Substitutions in a minibinder against a DUF4376 domain-containing protein

The target is a DUF4376 domain-containing protein with the sequence: MGLAQIDLRLLAVGYDKLTLSEKNQLISKVAGNYGVPINKVSDEVILQYHKDAKVYSLETRYKIVILGGFTASNGNFYGTSAEDQLNLVAQKLELVENPSISEVKWKVKDKGLVTHSREEWLQVYKEGYEFKYGKIMELDSIKQKIAEATTHDELVALPSE

The starting design is a 65-residue minibinder with the sequence: SSYYKALNKMLFKIMGLADKAENSDDPEEKKALLAEAREVAESYKEVLVPYKREAALELYEEQAQ

A model of the two together, with the target as the first chain:
């Protein structure tokens, strides 16, 4: 499921700035989505829909960013796909279990497999965790502000990217 | 979606166990924590297999920009 064009308009300008035709289109969509009659789509229901659309948009964008990789302090770019994250955790477990492992060969974008010292690889792992956790915490902070919003203008003003 | 949420829950659980094991001064506690972390990882491999196939299509679509 993706955001329709009317959802993008709502997110960009807010309900009050939609044309009458756009408002009618949105009301019909909201009624269908929430399973209520069109005449029961109140201002409060529309505001909640705006919140839900905003959360969906933000969650989608943060997921893309988190899965898109990161640049570590050593200057290398590391992938963070779902498979990459599973492999990162598996390698961390191996290193914790086996203190004698002194090097890790790991894929670096545009460099292939690069030999890292144990210490350098553990730093990359830590920075990958901090990258992901930082993005999740940023998202959660914005979601709290979305939940507290009482106007469409507040929702438009909150970060969308 | 549900794959991404399941993945995150599993990864954070394993990372927490790995951190506790790394910081433990008790060899038996460390061994138990690492065994638990591996067990979590193995059980989620089976649970995540169907989600991983669906998510691969979603990831390709979401990364198109």
């Amino acid at each position: 499921m993706g955001l329709a064009q009317i959802d993008l308009r709502l997110l960009a300008v807010g309900y009050d700035k939609l044309t009458l035709s756009e408002k009618n289109q949105l009301i019909s969509k909201v009624a269908g989505n929430y399973g209520v009659p069109i005449n029961k789509v109140s201002d409060e229901v529309i505001l909640q829909y705006h919140k839900d659309a905003k959360v969906y948009s933000l969650e989608t964008r943060y997921k893309i960013v988190i899965l898109g990789g990161f640049t570590a302090s050593n200057g290398n770019f590391y992938g963070t796909s779902a498979e990459d994250q599973l492999n990162l955790v598996a390698q961390k477990l191996e290193l914790v279990e086996n203190p004698s492992i002194s090097e890790v060969k790991w894929k670096v974008k545009d460099k292939g497999l690069v030999t890292h010292s144990r210490e350098e690889w553990l730093q990359v792992y830590k920075e990958g965790y901090e990258f992901k956790y930082g993005k999740i915490m940023e998202l959660d902070s914005i979601k709290q502000k979305i939940a507290e919003a009482t106007t469409h203008d507040e929702l438009v003003a909150l970060p969308s990217e | 979606s549900s794959y991404y949420k399941a993945l995150n829950k599993m990864l954070f659980k394993i990372m927490g166990l790995a951190d506790k094991a790394e910081n433990s001064d008790d060899p038996e506690e460390k061994k138990a924590l690492l065994a638990e972390a591996r067990e979590v990882a193995e059980s989620y491999k089976e649970v995540l297999v169907p989600y991983k196939r669906e998510a691969a299509l979603e990831l390709y679509e979401e990364q198109a920009q």

All structures and binding changes described here are computational predictions, not experimental observations.

Step 1 makes the substitution E22R in the binder's first helix and is predicted to diminish binding greatly. Glu22 forms a salt bridge with the target's Lys92 and rests against its Val96. With arginine there, the model finds no reliable placement for the binder. The likely cause is the charge reversal, which sets a positive side chain beside a positive lysine. The starting sequence remains the working design.

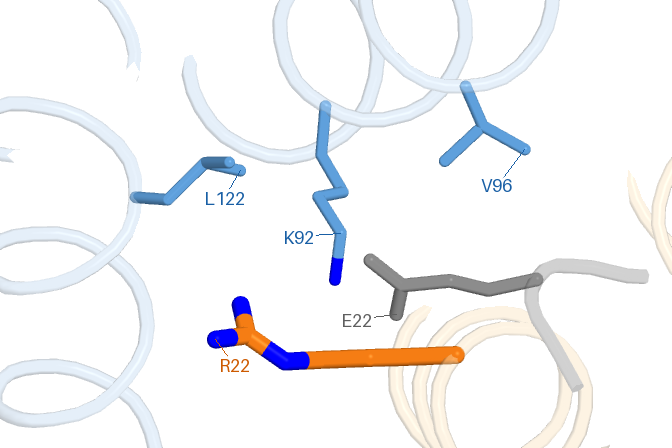
E22R is shown with target Lys92, Val96 and Leu122, with the old side chain in gray, the new one in orange and target residues in blue. Each close-up shows one of several predicted models, with close polar atoms joined by dashes; the text follows the consensus of the predictions, so the two can differ.

Step 2, M10W in the first helix, is disfavored by the calculation. The binder's Met10 lies against target Leu86, whereas the tryptophan variant has no well-defined position on the target. Both side chains are hydrophobic, so the difficulty may be shape: a slender, flexible methionine can adapt to a space that a rigid double ring cannot. Met10 stays.

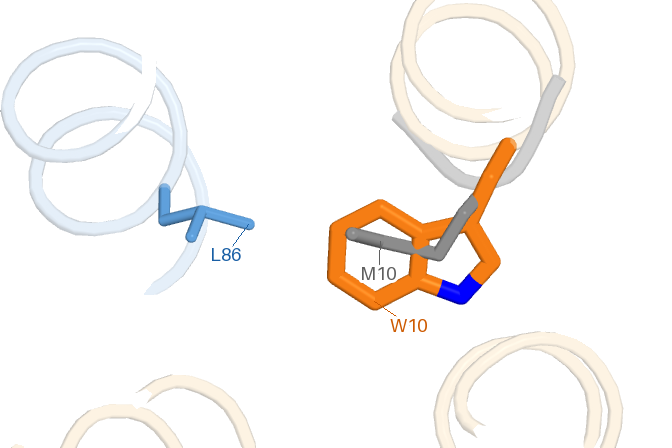
M10W is shown beside target Leu86.

In step 3, L11V, at the next position along the helix, is predicted to boost binding. The binder's Leu11 sits against target Gln85, Leu86 and Val89, and the shorter valine only grazes them. Meanwhile, binder Ala18 gains a contact with target Lys92. One reading is that less bulk at position 11 lets the helix settle more closely farther along, outweighing the local loss of packing. L11V enters the working design.

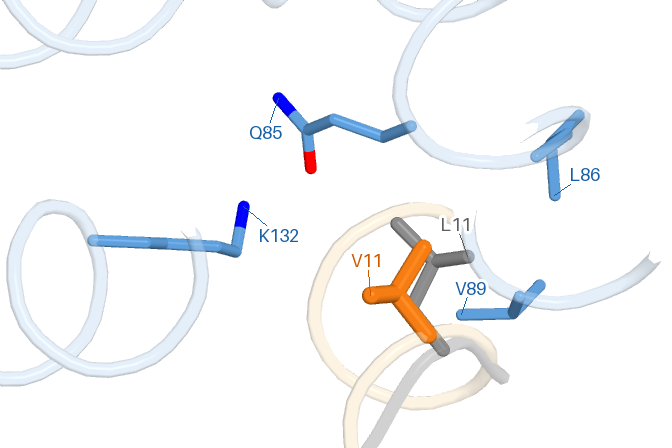
L11V is shown with target Gln85, Leu86, Val89 and Lys132.

Step 4 introduces F12Y in the first helix, and the calculation strongly disfavors it. The binder's Phe12 nestles among target Tyr129, Lys132, Tyr133 and Ile136, but tyrosine keeps only a glancing contact with Tyr129. The sole chemical difference is a hydroxyl at the ring's tip, which suggests that this largely hydrophobic site lacks either the room or a hydrogen-bond partner for it. Phe12 is kept.

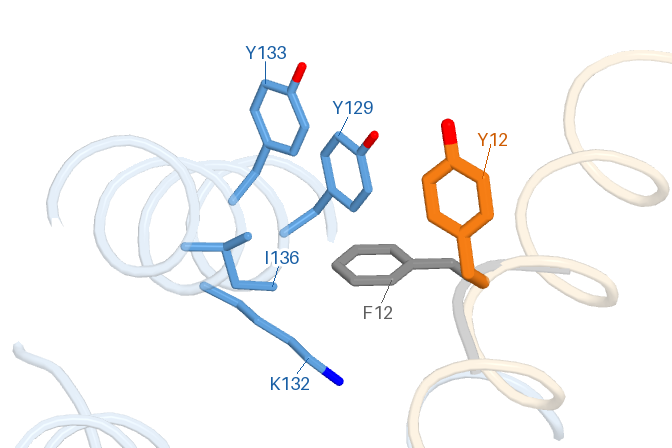
F12Y is shown among target Tyr129, Lys132, Tyr133 and Ile136.

Step 5 pairs A18K with E22A, both in the first helix, and is predicted to diminish binding sharply. In the working design, Ala18 touches target Lys92, while Glu22 pairs with that lysine's charge and contacts target Val96. The variant cannot be placed with confidence. Removing the acid and adding a lysine plausibly turns attraction to Lys92 into repulsion, although the share of each substitution is unknown. Neither is carried forward.

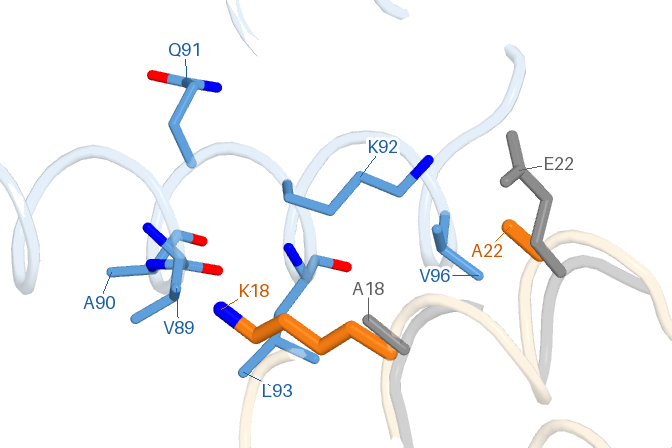
A18K and E22A are shown near target Val89, Lys92, Leu93 and Val96, with the variant laid onto the earlier design's pose.

Step 6, Y51F in the second helix, leaves predicted binding about the same. Neither tyrosine nor phenylalanine makes a consistent target contact from this binder position, so the hydroxyl appears to matter little here. The working design retains Tyr51.

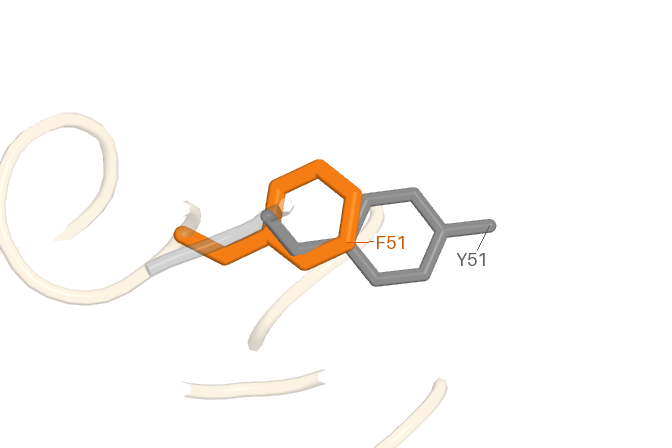
Y51F is shown with no target residue close enough to be drawn.

For step 7 the substitution is M15L in the first helix, which the calculation heavily disfavors. The binder's Met15 fits against target Val89, Tyr125 and Tyr129, and with leucine the arrangement of the complex becomes uncertain. Leucine is similar in size and also hydrophobic, but it is branched and has less reach. The site probably suits methionine's flexible chain and its sulfur, which often interacts well with aromatic rings. Met15 remains.

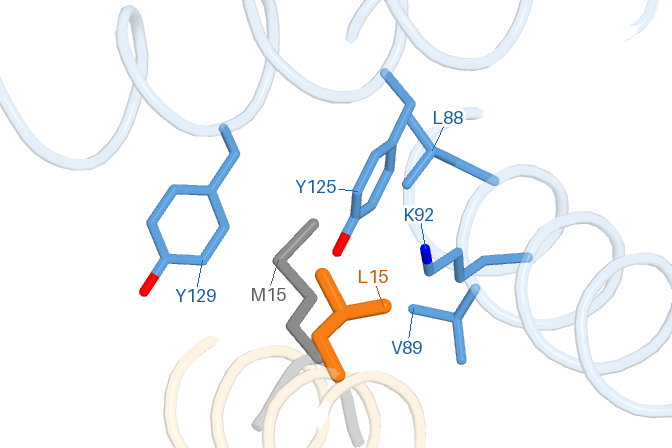
M15L is shown with target Leu88, Val89, Lys92, Tyr125 and Tyr129.

Step 8 combines I14L in the first helix with R38T in the second, and together they are predicted to diminish binding greatly. The binder's Ile14 covers target Val89 and Leu93, while its Arg38 lies along Leu93 and forms a salt bridge with target Glu97. No dependable bound arrangement emerges for the variant. Threonine cannot supply arginine's charge or length, and leucine's different branching may fit less well, but the pair does not separate these effects. Both are dropped.

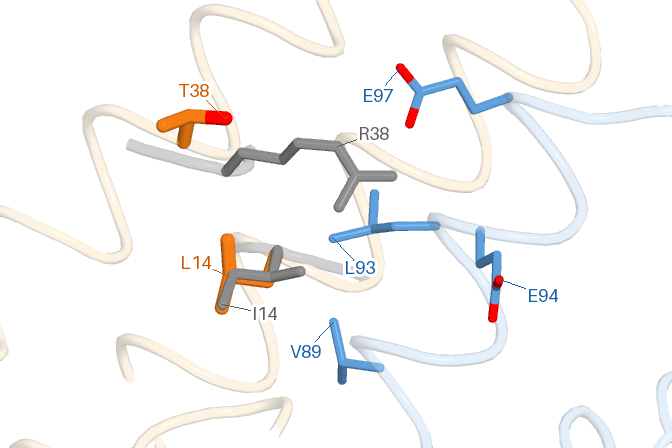
I14L and R38T are shown with target Val89, Leu93, Glu94 and Glu97.

In step 9, R38E on its own is strongly disfavored by the calculation. The binder gives up arginine's contact with target Leu93 and its salt bridge to target Glu97, and instead places a negative charge near that glutamate. Elsewhere, target Leu86 gains a contact with binder Met10 and loses one with binder Tyr44, hinting at a shift in the interface. Repulsion in place of attraction is the simplest explanation, and Arg38 is retained.

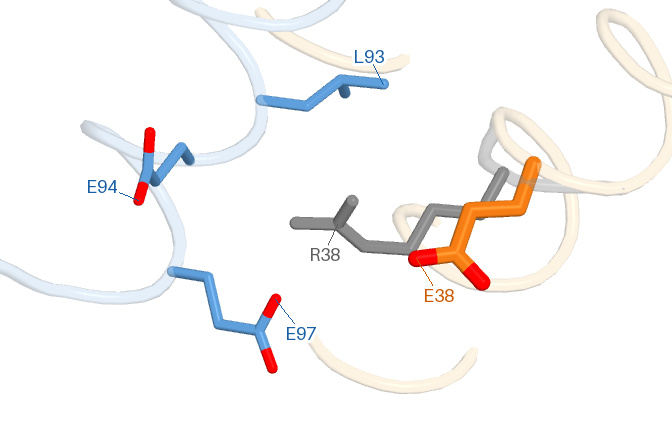
R38E is shown with target Leu93, Glu94 and Glu97.

Step 10 places L34Y and A37M in the second helix, a combination predicted to diminish binding substantially. The binder's Leu34 meets target Val96 and Glu97, and its Ala37 sits against target Leu93. Once both are enlarged, the model is unsure where the binder belongs. Crowding is a reasonable inference, since a contact made by alanine implies little spare room, but either substitution could be responsible. The working design is unchanged.

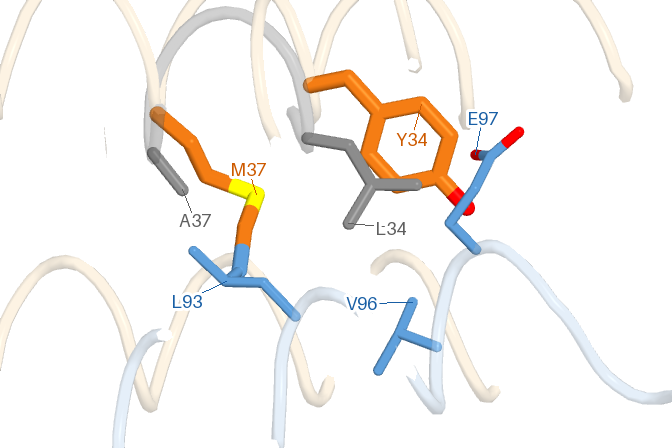
L34Y and A37M are shown with target Leu93, Val96 and Glu97.

Step 11 makes L34A and R38L in the same helix, and the calculation disfavors the pair by a wide margin. Between them, binder Leu34 and Arg38 cover target Leu93, Val96 and Glu97, and their replacements yield no trustworthy complex. Alanine offers less packing surface, and leucine cannot form the salt bridge to Glu97. Either loss might explain the result, which fits the other predictions in which Arg38 is replaced. Neither substitution is kept.

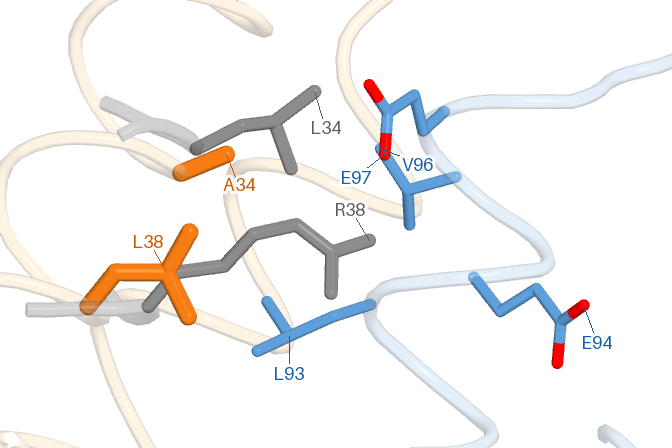
L34A and R38L are shown with target Leu93, Glu94, Val96 and Glu97, with the variant laid onto the earlier design's pose.

Y4E, near the start of the first helix, is step 12 and is predicted to diminish binding sharply. The binder's Tyr4 leans on target Lys63 and Leu67. Glutamate still touches Lys63, though without a salt bridge, and no longer contacts Leu67. As in step 9, target Leu86 exchanges binder Tyr44 for Met10. The ring's broad packing surface seems to be worth more here than an opposite charge near the lysine. Tyr4 stays.

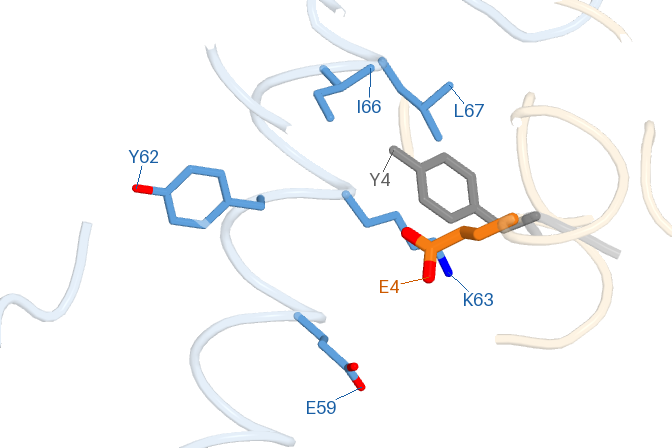
Y4E is shown with target Glu59, Tyr62, Lys63, Ile66 and Leu67.

Step 13 brings L7F and I14E into the first helix and is heavily disfavored by the calculation. The binder's Leu7 contacts target Ala82 and Leu86, and its Ile14 contacts target Val89 and Leu93. The variant has no convincing modelled position. Burying glutamate against hydrophobic residues would be costly, and phenylalanine may be too bulky for its site, but neither effect is isolated. Both substitutions are set aside.

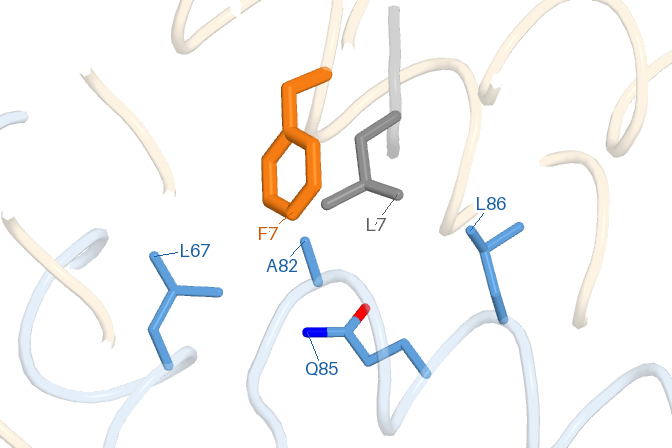
L7F is shown with target Leu67, Ala82, Gln85 and Leu86.

Step 14 joins Y51F with E61G in the second helix, and the calculation favors the pair. Neither binder position holds a consistent target contact before or after, so direct contacts do not explain the gain. Y51F alone made no appreciable difference in step 6, which points to E61G or to the combination, although E61G is not tested by itself. Both substitutions enter the working design.

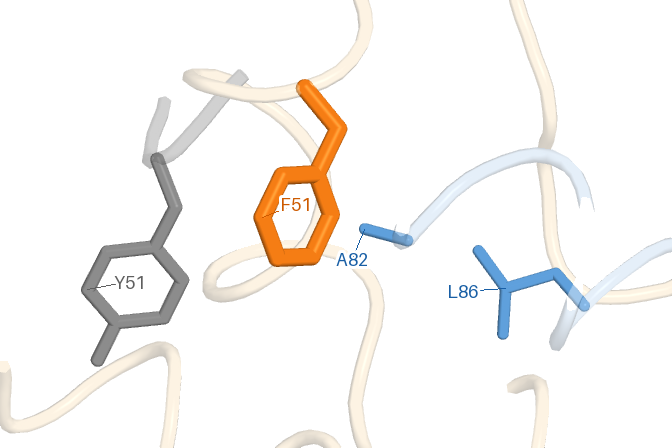
Y51F is shown with target Ala82 and Leu86, with the old binder laid onto the new pose.

In step 15, L7N in the first helix and L59M in the second are predicted to diminish binding greatly. The binder's Leu7 now rests on target Ala82, whereas asparagine only brushes target Ala82, Gln85 and Lys132. Binder Leu59 contacts target Glu83, and methionine does not sustain that contact. A new contact between binder Asn8 and target Ile136 apparently fails to compensate. Lost packing at either substituted position could account for the outcome, and both leucines are retained.

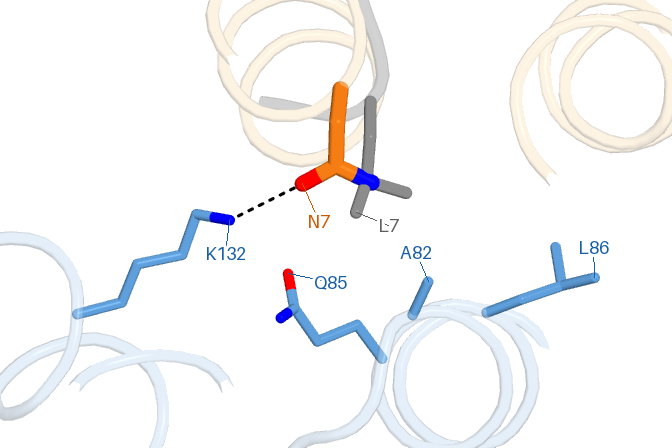
L7N is shown with target Ala82, Gln85, Leu86 and Lys132.

Step 16 makes S2K at the beginning of the first helix and is predicted to boost binding greatly. Neither serine nor lysine engages the target consistently, but the contacts around target Ala82 change. Binder Tyr44 now packs against Ala82 and hydrogen-bonds to its backbone, and binder Leu48 also reaches it, while binder Leu7 loses its contact there. This closer engagement of the second helix may underlie the gain, though the contacts do not show how Lys2 brings it about. S2K joins the working design.

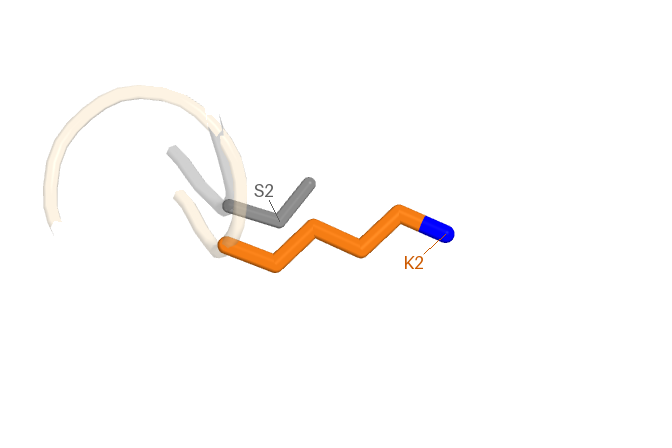
S2K is shown with no target residue near enough to be drawn.

The best design overall carries S2K, L11V, Y51F and E61G. The calculation strongly favors it over the starting design and models its interface with confidence. Its sequence is: SKYYKALNKMVFKIMGLADKAENSDDPEEKKALLAEAREVAESYKEVLVPFKREAALELYGEQAQ

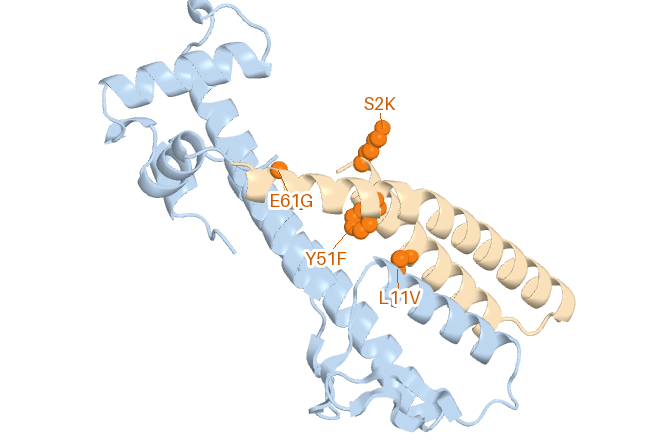
The whole final complex is shown with the target in pale blue, the binder in pale orange and the side chains that differ from the start as orange spheres.

The predictions favor a binder that lays closely fitted hydrophobic side chains along the target helix bearing Leu86, Val89, Leu93 and Val96, and against the neighboring tyrosines. On the binder's first helix, the clearest preferences are for Phe12 against target Tyr129, Lys132, Tyr133 and Ile136, a flexible Met15 against target Val89, Tyr125 and Tyr129, and an aromatic Tyr4 against target Lys63 and Leu67. Valine is preferred to leucine at binder position 11. The binder's aliphatic Ile14 and Leu34 and small Ala18 and Ala37 complete this surface, although they are changed only in pairs and their individual requirements are less certain.

Around that core, the predictions favor complementary charges, above all an acid at binder position 22 for target Lys92 and arginine at position 38 for target Glu97. The final model also has salt bridges from binder Lys52 to target Glu83 and from binder Glu58 to target Lys63, along with hydrogen bonds from binder Asn8 to target Lys132 and from binder Tyr44 to the backbone of target Ala82. None of those is probed by substitution. Binder Tyr44, Lys45, Leu48 and Phe51 add packing around target Ala82, Glu83 and Leu86. Lys2 and the pairing of Phe51 with Gly61 are worth keeping in the binder, even though their predicted benefit appears indirect.

The predictions argue against placing like charges beside target Lys92 or Glu97, putting tryptophan at binder position 10, or trading the binder's hydrophobic contact residues for polar ones. They also caution against assuming that a conservative substitution is safe in the core, where F12Y and M15L are each predicted to diminish binding greatly.